An antibody Fv against a DUF2007 domain, told trial by trial

Our target was a DUF2007 domain-containing protein from Bacteroidota, and the binder was an antibody Fv, one heavy-chain and one light-chain variable domain. Everything said here about structure or binding came out of a prediction model; none of it was measured at the bench. Residues were numbered straight along each chain, not by an antibody scheme.

Target sequence: MEDWVIVYTDAYPWNVHMAQSLLESNGIKTLVQDELTSQVIAFSMATGGVKLLVCPRDAERAAKILAEGGY

Starting design: VH: QVQLVQSGAEVKKPGSSVKVSCKASGGSFSRYAYGWVRQAPGQGLEWVGSVIPINNFLNYARKFQGRVTITADKSSNIAYMELTSLRFEDTAVYYCARGLDTGNPRVVILRQAAMDVWGQGTTVTVSS VL: QSALTQPPSASGSPGQSVTISCTGTYNDDVYFFGFSWYQQHAGKVPKLMIFEDSKRPSGVPDRFSGSKSGNTASLTVSGLQAEDEADYYCSSYDVRKQALVFGGGTKLTVL

A model of the two together, with the target as the first chain:
């Protein structure tokens, strides 16, 4: 299994789930990581936030979709 | 306009640690990626790692994983790189560099791709 | 060690064009995200010349141009001048390693 790569992070899980929805609506498979540790915003900021991951082959396309989507 | 000013040269013994500072003037410190790139004498450029201070996003080259710690102090606009268990081959000029403004700093993969503002470099010499 | 391969040297006469190549070593070019080129004069800090394959930062002359075809990026320096004599490094984000990588560098000599 390829190592998934982080394309987006945010302290707030809601923002990561919104970004996830945008990518998945464009056919990109995603994972969300560190959501449990992010339920406390101060702790989430200290640990680098909630992370949105994609497969390496989707990374460039995902970054472009997010940028064009106002992220 | 933006300038990155690094701490002065260091001479260290093998097995010790070094912490290099990089103070950013101007601009929005917390929203950019700050990368560390080293260059051994007569050699090419080698990426060490980076931080995006606004979300404390850290990324380290696998070669340095476990020996490097990169931090950022948003109140003083200083990024730091600490390298431990120094070896002779760690002798190099260590540059800090700031990534381009790619819009949203939370799209972290874009922030790390290119660096347009470079510090003057900090020479670290590991010698017994 | 580098996933990006550059020729160690290149040369040209004043006024000519020189192209420096940078080739990714993976089978598939989707594993490199955006090519950049840096110029470094002896004893000086690197300067960003090209990013996102072909874009120039403000202040970089348009005689510096970049392109990409497959997994090979190219830097072309047209109207070669003596001051263009320097080391040139390509770089890209290696998505599989989640790391920025540099090519080994090309020493450009102006004859």
């Amino acid at each position: 299994m390829e190592d998934w790569v982080i394309v987006y992070t945010d302290a707030y899980p809601w923002n990561v789930h919104m970004a996830q929805s945008l990518l998945e609506s464009n056919g990109i498979k995603t994972l969300v990581q560190d959501e449990l540790t992010s339920q406390v915003i101060a702790f989430s900021m200290a640990t680098g936030g909630v992370k949105l991951l994609v497969c390496p082959r989707d990374a460039e396309r995902a970054a472009k979709i997010l940028a064009e989507g106002g992220y | 306009q933006v300038q990155l000013v690094q701490s002065g040269a260091e001479v260290k013994k093998p097995g010790s640690s070094v912490k290099v500072s990089c103070k950013a003037s101007g601009g929005s410190f917390s929203r950019y990626a700050y990368g560390w790139v080293r260059q051994a004498p007569g050699q090419g450029l080698e990426w060490v790692g980076s931080v995006i201070p606004i979300n404390n996003f850290l990324n380290y080259a696998r070669k340095f994983q476990g020996r490097v710690t990169i931090t950022a102090d948003k109140s003083s606009n200083i990024a730091y790189m600490e390298l431990t268990s120094l070896r002779f081959e760690d002798t190099a000029v260590y540059y800090c560099a700031r990534g381009l403004d790619t819009g949203n700093p939370r799209v972290v993969i874009l922030r790390q791709a290119a660096m347009d503002v470079w510090g003057q470099g900090t020479t670290v010499t590991v010698s017994s | 060690q580098s996933a990006l391969t550059q020729p160690p040297s290149a040369s040209g006469s004043p006024g000519q064009s020189v192209t420096i190549s940078c080739t990714g070593t993976y089978n598939d070019d989707v594993y490199f995200f955006g090519f950049s080129w840096y110029q470094q004069h002896a004893g000086k800090v690197p300067k960003l010349m090209i990013f996102e394959d072909s874009k120039r930062p403000s202040g970089v002359p348009d005689r510096f141009s970049g392109s990409k075809s497959g997994n090979t990026a190219s830097l072309t320096v047209s109207g070669l001048q003596a001051e263009d004599e320097a080391d040139y490094y390509c770089s890209s984000y290696d998505v599989r390693k989640q790391a920025l990588v540099f090519g080994g560098g090309t020493k450009l000599t102006v004859l």

In the starting model, the third heavy-chain loop ran beside the target strand from Val5 to Asp10. Heavy-chain Arg106 and Val108 made backbone-to-backbone hydrogen bonds with the target's Thr9 and Val7, and the Arg106 side chain formed a salt bridge with Asp10. Heavy-chain Val107 sat against Tyr8, Leu66 and Tyr71, and Leu110 against Ala63. From the second heavy-chain loop, Asn55 hydrogen-bonded to Thr9, and Phe57 touched Ile6 and Thr9. The light chain covered part of a nearby helix, with Phe33 on Glu60 and Ala63, and Val95 on Val5 and Pro56. This was our first running best.

1. Trial 1 put tyrosine in place of heavy-chain Asn55, tyrosine in place of heavy-chain Arg106 and tryptophan in place of heavy-chain Val107. Asn55 had bonded to the target's Thr9, Arg106 had bridged to Asp10, and Val107 had touched Tyr8, Leu66 and Tyr71. Per the model, this trio probably impaired recognition of the target, and by a large margin, so the running best stayed. No reliable placement emerged for the new side chains. Tryptophan may simply have been too bulky for valine's spot, though the three substitutions cannot be separated.

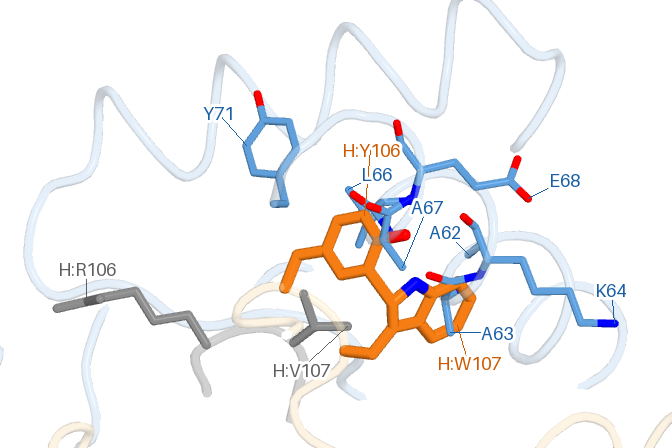
Heavy-chain tyrosine 106 and tryptophan 107 (orange) laid onto the earlier design's pose, with the old side chains in gray and target residues including Ala63, Leu66 and Tyr71 in blue. Dashes in these pictures mark polar contacts in a single prediction; the text counts only contacts that most of the models share.

2. Trial 2 put phenylalanine in place of heavy-chain Ile54, histidine in place of Asn104, asparagine in place of Gln112 and arginine in place of Ala113. Position 54 lies in the second heavy-chain loop, the others in the third. Only Asn104 had touched the target, at Tyr71. The combination was expected to improve binding greatly, and it became the running best. Histidine 104 now reached the target's Ala67, and its side chain hydrogen-bonded to the backbone of Tyr71; the other three still made no lasting contact. Histidine's larger, polar ring probably helped, but nothing here isolated it.

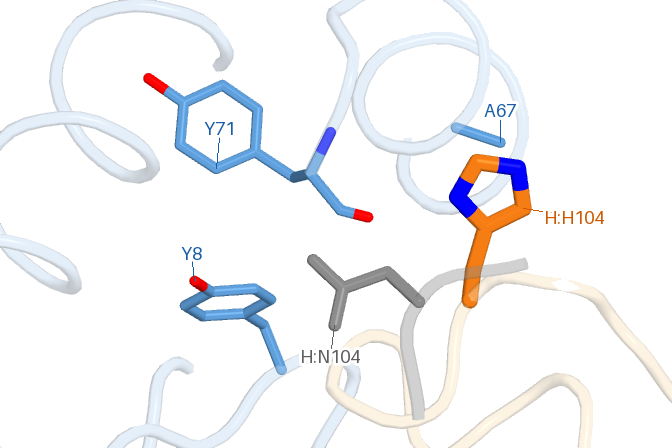
Heavy-chain histidine in place of Asn104, with the target's Tyr8, Ala67 and Tyr71.

3. Trial 3 put proline in place of heavy-chain Ile109, serine in place of heavy-chain Leu110 and leucine in place of light-chain Val95. Ile109 had rested on the target's Val7, Leu110 on Ala63, and Val95, in the third light-chain loop, on Val5 and Pro56. Entry note: this triple variant was predicted to bind the target far less tightly than the running best, which stayed. Proline kept Val7, serine only grazed Ala63, and leucine 95 shifted to Ala59. Light-chain Asp28 even gained a salt bridge with the target's Arg57. Small, polar serine probably covered the hydrophobic surface poorly, though the blame may be shared.

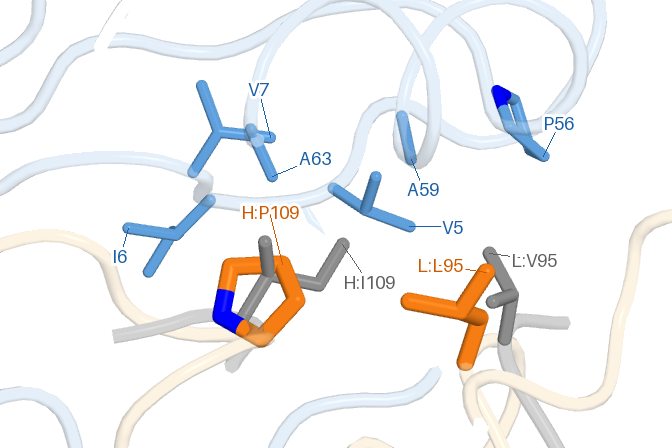
Heavy-chain proline in place of Ile109 and light-chain leucine in place of Val95, near the target's Val7, Pro56 and Ala59.

4. Trial 4 put histidine in place of heavy-chain Tyr32, phenylalanine in place of Tyr34 and tyrosine in place of Arg111. The first two sit in the first heavy-chain loop, the last in the third, and none had a lasting contact with the target. Per the model, the set probably enhanced recognition of the target by a clear margin, and it became the running best. The new residues made no direct contact either. Light-chain Tyr31 now touched the target's Pro56 and Arg57, while a few contacts elsewhere were lost. The contacts do not really explain the gain.

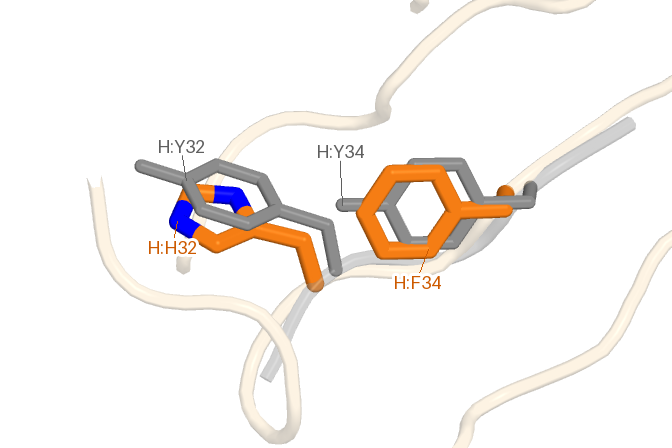
Heavy-chain histidine in place of Tyr32 and phenylalanine in place of Tyr34, with no target residue close enough to be drawn.

5. Trial 5 put methionine in place of heavy-chain His104, isoleucine in place of heavy-chain Arg106, tryptophan in place of light-chain Tyr31 and lysine in place of light-chain Arg96. His104 had held Ala67 and the backbone of Tyr71; Arg106 had bridged to the target's Asp10; Tyr31 had touched Pro56 and Arg57; Arg96 had bridged to Asp3. The foursome was expected to weaken binding severely, and the running best stayed. The model gave no dependable placement for any of them. Isoleucine has no polar group to offer Asp10, which may be part of the story.

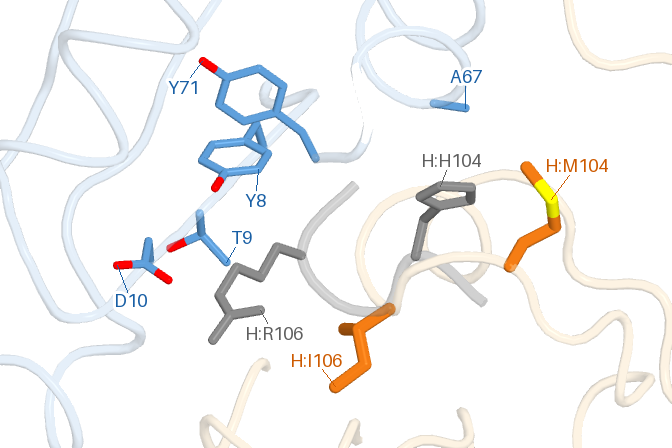
Heavy-chain isoleucine in place of Arg106 and methionine in place of His104, laid onto the earlier design's pose, near the target's Tyr8, Asp10 and Tyr71.

6. Trial 6 put valine in place of heavy-chain Asn55, isoleucine in place of heavy-chain Val107, phenylalanine in place of heavy-chain Leu110 and aspartate in place of light-chain Tyr31. Asn55 by now made only glancing contact with the target's Thr9 and Gly48. Val107 touched Tyr8, Ala63, Leu66 and Tyr71, Leu110 touched Ala63, and Tyr31 touched Pro56 and Arg57. Entry note: this variant was predicted to bind the target about as tightly as the running best, which stayed. Valine 55 met Thr9, while isoleucine 107 and phenylalanine 110 both added Ala67. Aspartate 31 lost its contacts. The added hydrophobic cover may have offset that loss.

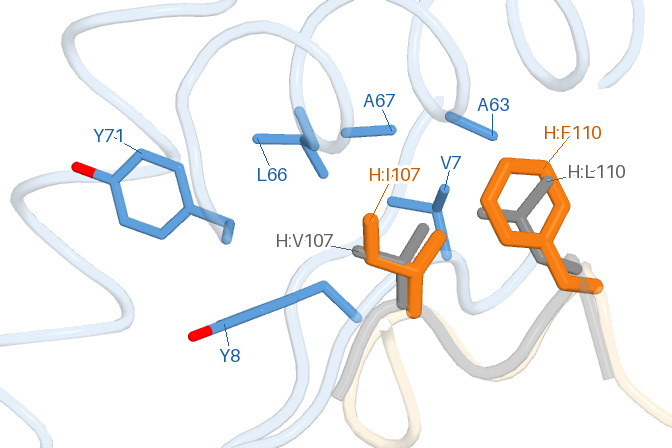
Heavy-chain isoleucine in place of Val107 and phenylalanine in place of Leu110, with the target's Ala63, Leu66 and Ala67.

7. Trial 7 was a single substitution, arginine in place of heavy-chain Val107, the third-loop residue nestled among the target's Tyr8, Ala63, Leu66 and Tyr71. Per the model, it probably impaired recognition of the target badly, and the running best stayed. Arginine found no trustworthy placement. With nothing else altered, the predicted loss belonged to this substitution alone, and a long, charged side chain probably suited that largely hydrophobic patch poorly.

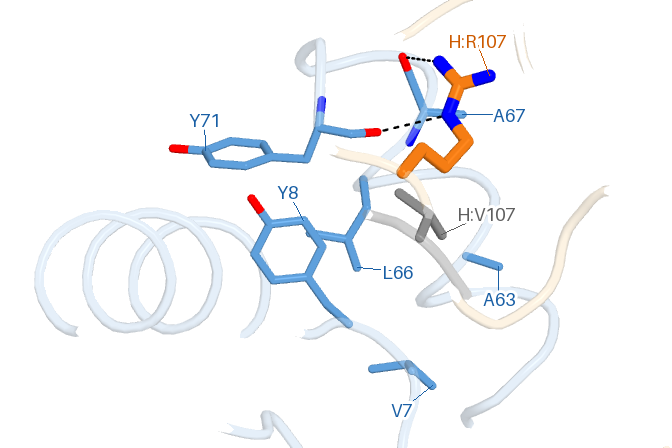
Heavy-chain arginine in place of Val107, with the target's Tyr8, Ala63, Leu66 and Tyr71.

8. Trial 8 put alanine in place of heavy-chain Asn55, serine in place of Arg106 and lysine in place of Ile109. Asn55 had brushed the target's Thr9 and Gly48, Arg106 had bridged to Asp10 and lain on Tyr8, and Ile109 had rested on Val7. The trio was expected to weaken binding by a wide margin, and the running best stayed. None of the three settled into a clear position. Lysine would have put a charge beside hydrophobic Val7, a likely but unproven contributor.

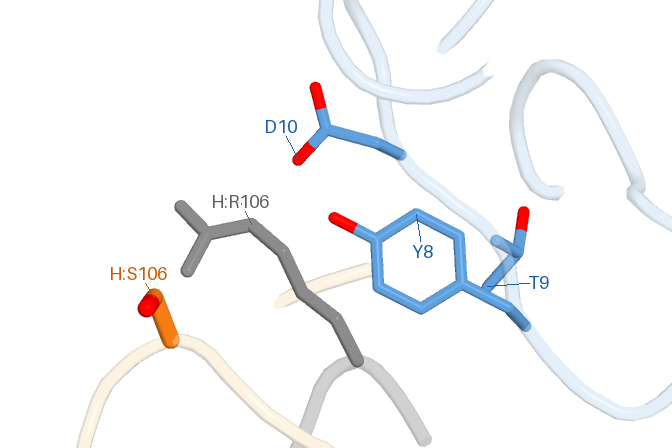
Heavy-chain serine in place of Arg106, laid onto the earlier design's pose, with the target's Tyr8, Thr9 and Asp10.

9. Trial 9 put aspartate in place of heavy-chain Asn56, isoleucine in place of Phe57 and phenylalanine in place of Val107. In the second loop, Asn56 had grazed the target's Ala46 and Gly48, and Phe57 had covered Ile6; Val107 held its usual patch around Tyr8 and Leu66. Entry note: this variant was predicted to bind the target far less tightly than the running best, which stayed. No new contacts could be read with confidence. Phenylalanine at 107 was probably too large for the space, though the other two substitutions may also have hurt.

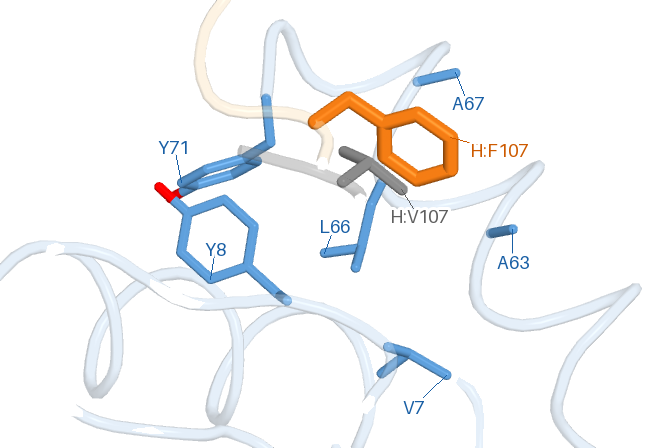
Heavy-chain phenylalanine in place of Val107, with the target's Tyr8, Ala63, Leu66 and Tyr71.

10. Trial 10 was another single substitution, leucine in place of heavy-chain Ile52. This second-loop residue had no lasting contact with the target. Per the model, leucine probably enhanced recognition of the target by a clear margin, and the design carrying it became the running best. Leucine made no direct contact either, so the interface does not explain the gain. An effect inside the binder is possible, but that is a guess.

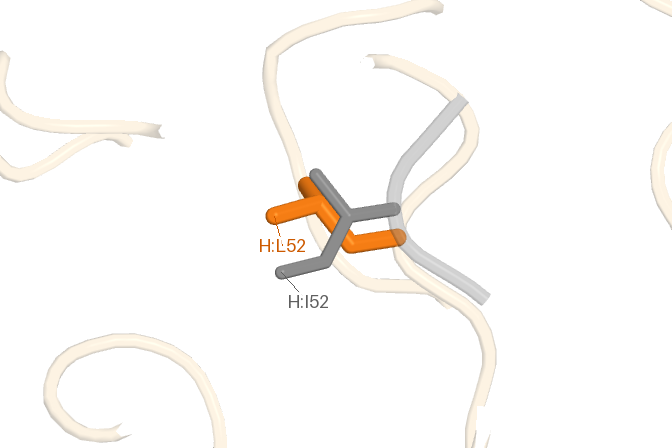
Heavy-chain leucine in place of Ile52, with no target residue close enough to be drawn.

11. Trial 11 put lysine in place of heavy-chain Arg106, which had touched the target's Tyr8, bridged to Asp10 and shared a backbone hydrogen bond with Thr9. The substitution was expected to leave binding as it was, and the running best stayed. Lysine reproduced all of those contacts, probably because it too carries a positive charge on a long side chain.

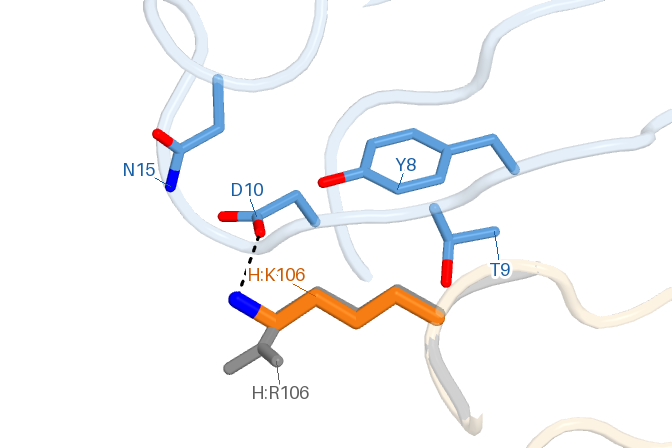
Heavy-chain lysine in place of Arg106, with the target's Tyr8, Thr9, Asp10 and Asn15.

12. Trial 12 put phenylalanine in place of heavy-chain Leu58, serine in place of heavy-chain Val107, valine in place of light-chain Tyr31 and tryptophan in place of light-chain Val95. Leu58 had touched the target's Met45, Val107 the patch around Leu66, Tyr31 Pro56 and Arg57, and Val95 Val5, Pro56 and Ala59. Entry note: this variant was predicted to bind the target far less tightly than the running best, which stayed. The new side chains had no firm placement. Serine at 107 is small and polar, so it probably gave up hydrophobic cover, but four changes came together.

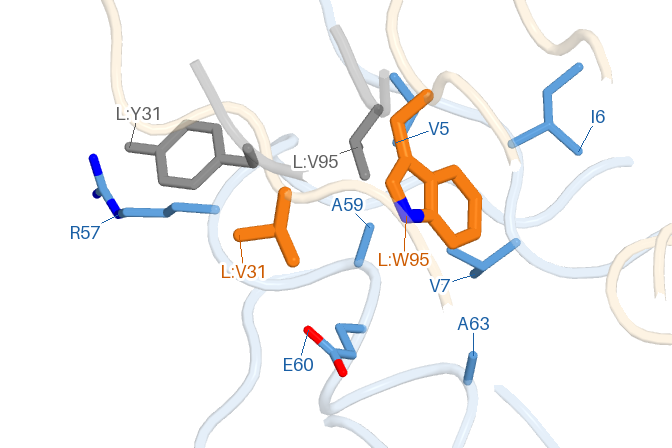
Light-chain tryptophan in place of Val95 and valine in place of Tyr31, with the target's Val5, Arg57, Ala59 and Ala63.

13. Trial 13 put tyrosine in place of heavy-chain Asn56, tyrosine in place of heavy-chain Val107, glutamate in place of heavy-chain Val108 and glutamate in place of light-chain Tyr31. Asn56 had grazed the target's Ala46, Val107 had filled its patch, Val108 had shared a backbone hydrogen bond with Val7, and Tyr31 had touched Pro56 and Arg57. Per the model, the set probably impaired recognition of the target heavily, and the running best stayed. Again, no new contact was reliable. Tyrosine at 107 was probably too bulky, with the other shares unknown.

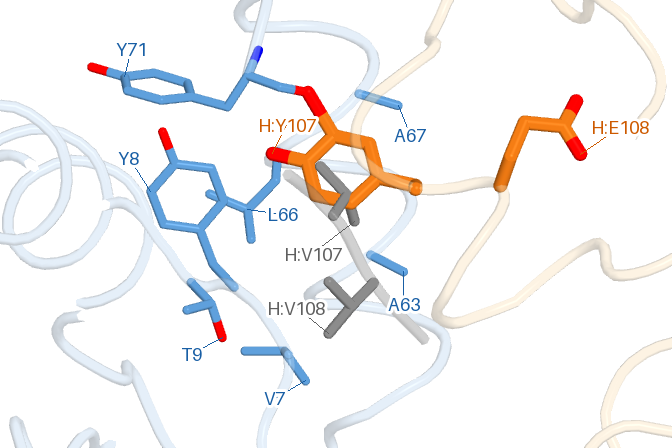
Heavy-chain tyrosine in place of Val107 and glutamate in place of Val108, with the target's Val7, Tyr8, Leu66 and Tyr71.

14. Trial 14 put leucine in place of heavy-chain Asn55, isoleucine in place of Leu58, asparagine in place of Arg106 and isoleucine in place of Val107. Asn55 had touched the target's Thr9, Leu58 Met45, Arg106 Tyr8 and Asp10, and Val107 its patch around Leu66. The foursome was expected to leave binding about as it was, and the running best stayed. Leucine 55 moved to Asp10, isoleucine 58 lost Met45, and isoleucine 107 added Ala67. Asparagine 106 gave up the salt bridge, but its side chain hydrogen-bonded to the backbone of Thr9. That polar contact may have partly made up for the missing charge.

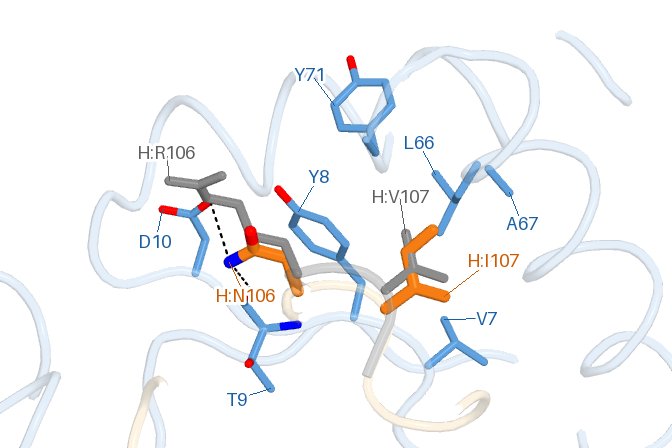
Heavy-chain isoleucine in place of Val107 and asparagine in place of Arg106, with the target's Tyr8, Thr9, Asp10 and Ala67.

15. Trial 15 put valine in place of heavy-chain Phe57, phenylalanine in place of His104 and glycine in place of Arg106. Phe57 had covered the target's Ile6, His104 had held Ala67 and the backbone of Tyr71, and Arg106 had bridged to Asp10. Entry note: this variant was predicted to bind the target far less tightly than the running best, which stayed. Valine 57 shifted to Thr9. Phenylalanine 104 touched Ala67, Gly70 and Tyr71 but lost the hydrogen bond. Glycine 106 kept only the backbone bond to Thr9; having no side chain, it probably cost the design its hold on Tyr8 and Asp10.

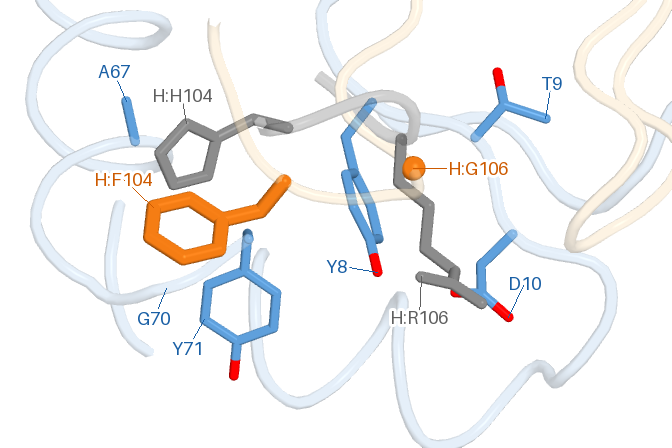
Heavy-chain glycine in place of Arg106 and phenylalanine in place of His104, with the target's Asp10, Ala67, Gly70 and Tyr71.

The overall best was therefore the design from Trial 10, combining the substitutions of Trials 2, 4 and 10. It was predicted to bind far more tightly than the starting design.

Final design: VH: QVQLVQSGAEVKKPGSSVKVSCKASGGSFSRHAFGWVRQAPGQGLEWVGSVLPFNNFLNYARKFQGRVTITADKSSNIAYMELTSLRFEDTAVYYCARGLDTGHPRVVILYNRAMDVWGQGTTVTVSS VL: QSALTQPPSASGSPGQSVTISCTGTYNDDVYFFGFSWYQQHAGKVPKLMIFEDSKRPSGVPDRFSGSKSGNTASLTVSGLQAEDEADYYCSSYDVRKQALVFGGGTKLTVL

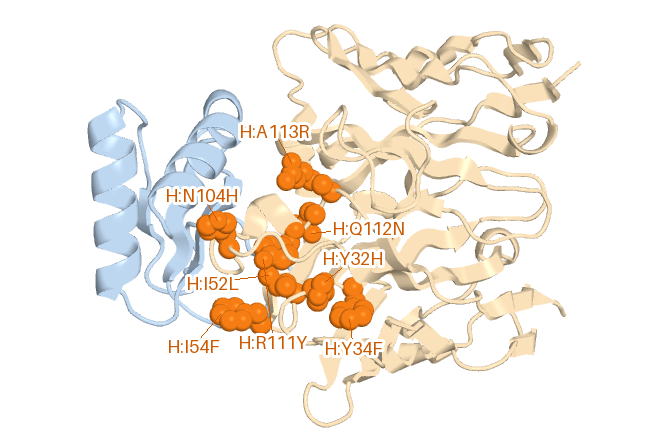
The whole final complex, with the target in pale blue, the binder in pale orange, and the side chains that differ from the start as orange spheres.

So what did this target want from a binder, as far as the predictions go? They favored a third heavy-chain loop lying along the strand from Val5 to Asp10, with its backbone bonded to Val7 and Thr9. At heavy-chain 107 they favored a mid-sized hydrophobic residue. Valine served, and isoleucine appeared in two sets that held level. Arginine alone was costly, and serine and the large aromatics appeared only in sets that lost badly.

At heavy-chain 106 they favored a polar side chain that could hold the strand's end. Arginine and lysine were interchangeable, and asparagine was tolerated in company. Tyrosine, isoleucine, serine and glycine all came with heavy losses, never tested alone. Histidine at heavy-chain 104 looked worth keeping for its contacts with Ala67 and Tyr71, though its own share of the gain was never isolated.

Around these, the predictions favored keeping hydrophobic residues at heavy-chain 57, 109 and 110 and at light-chain 95, more tentatively, since each was altered only alongside others. Light-chain Tyr31 seemed less critical, as a set that lost its contacts still held level. Finally, leucine at heavy-chain 52 improved the prediction without touching the target, a reminder that residues behind the interface deserve attention too.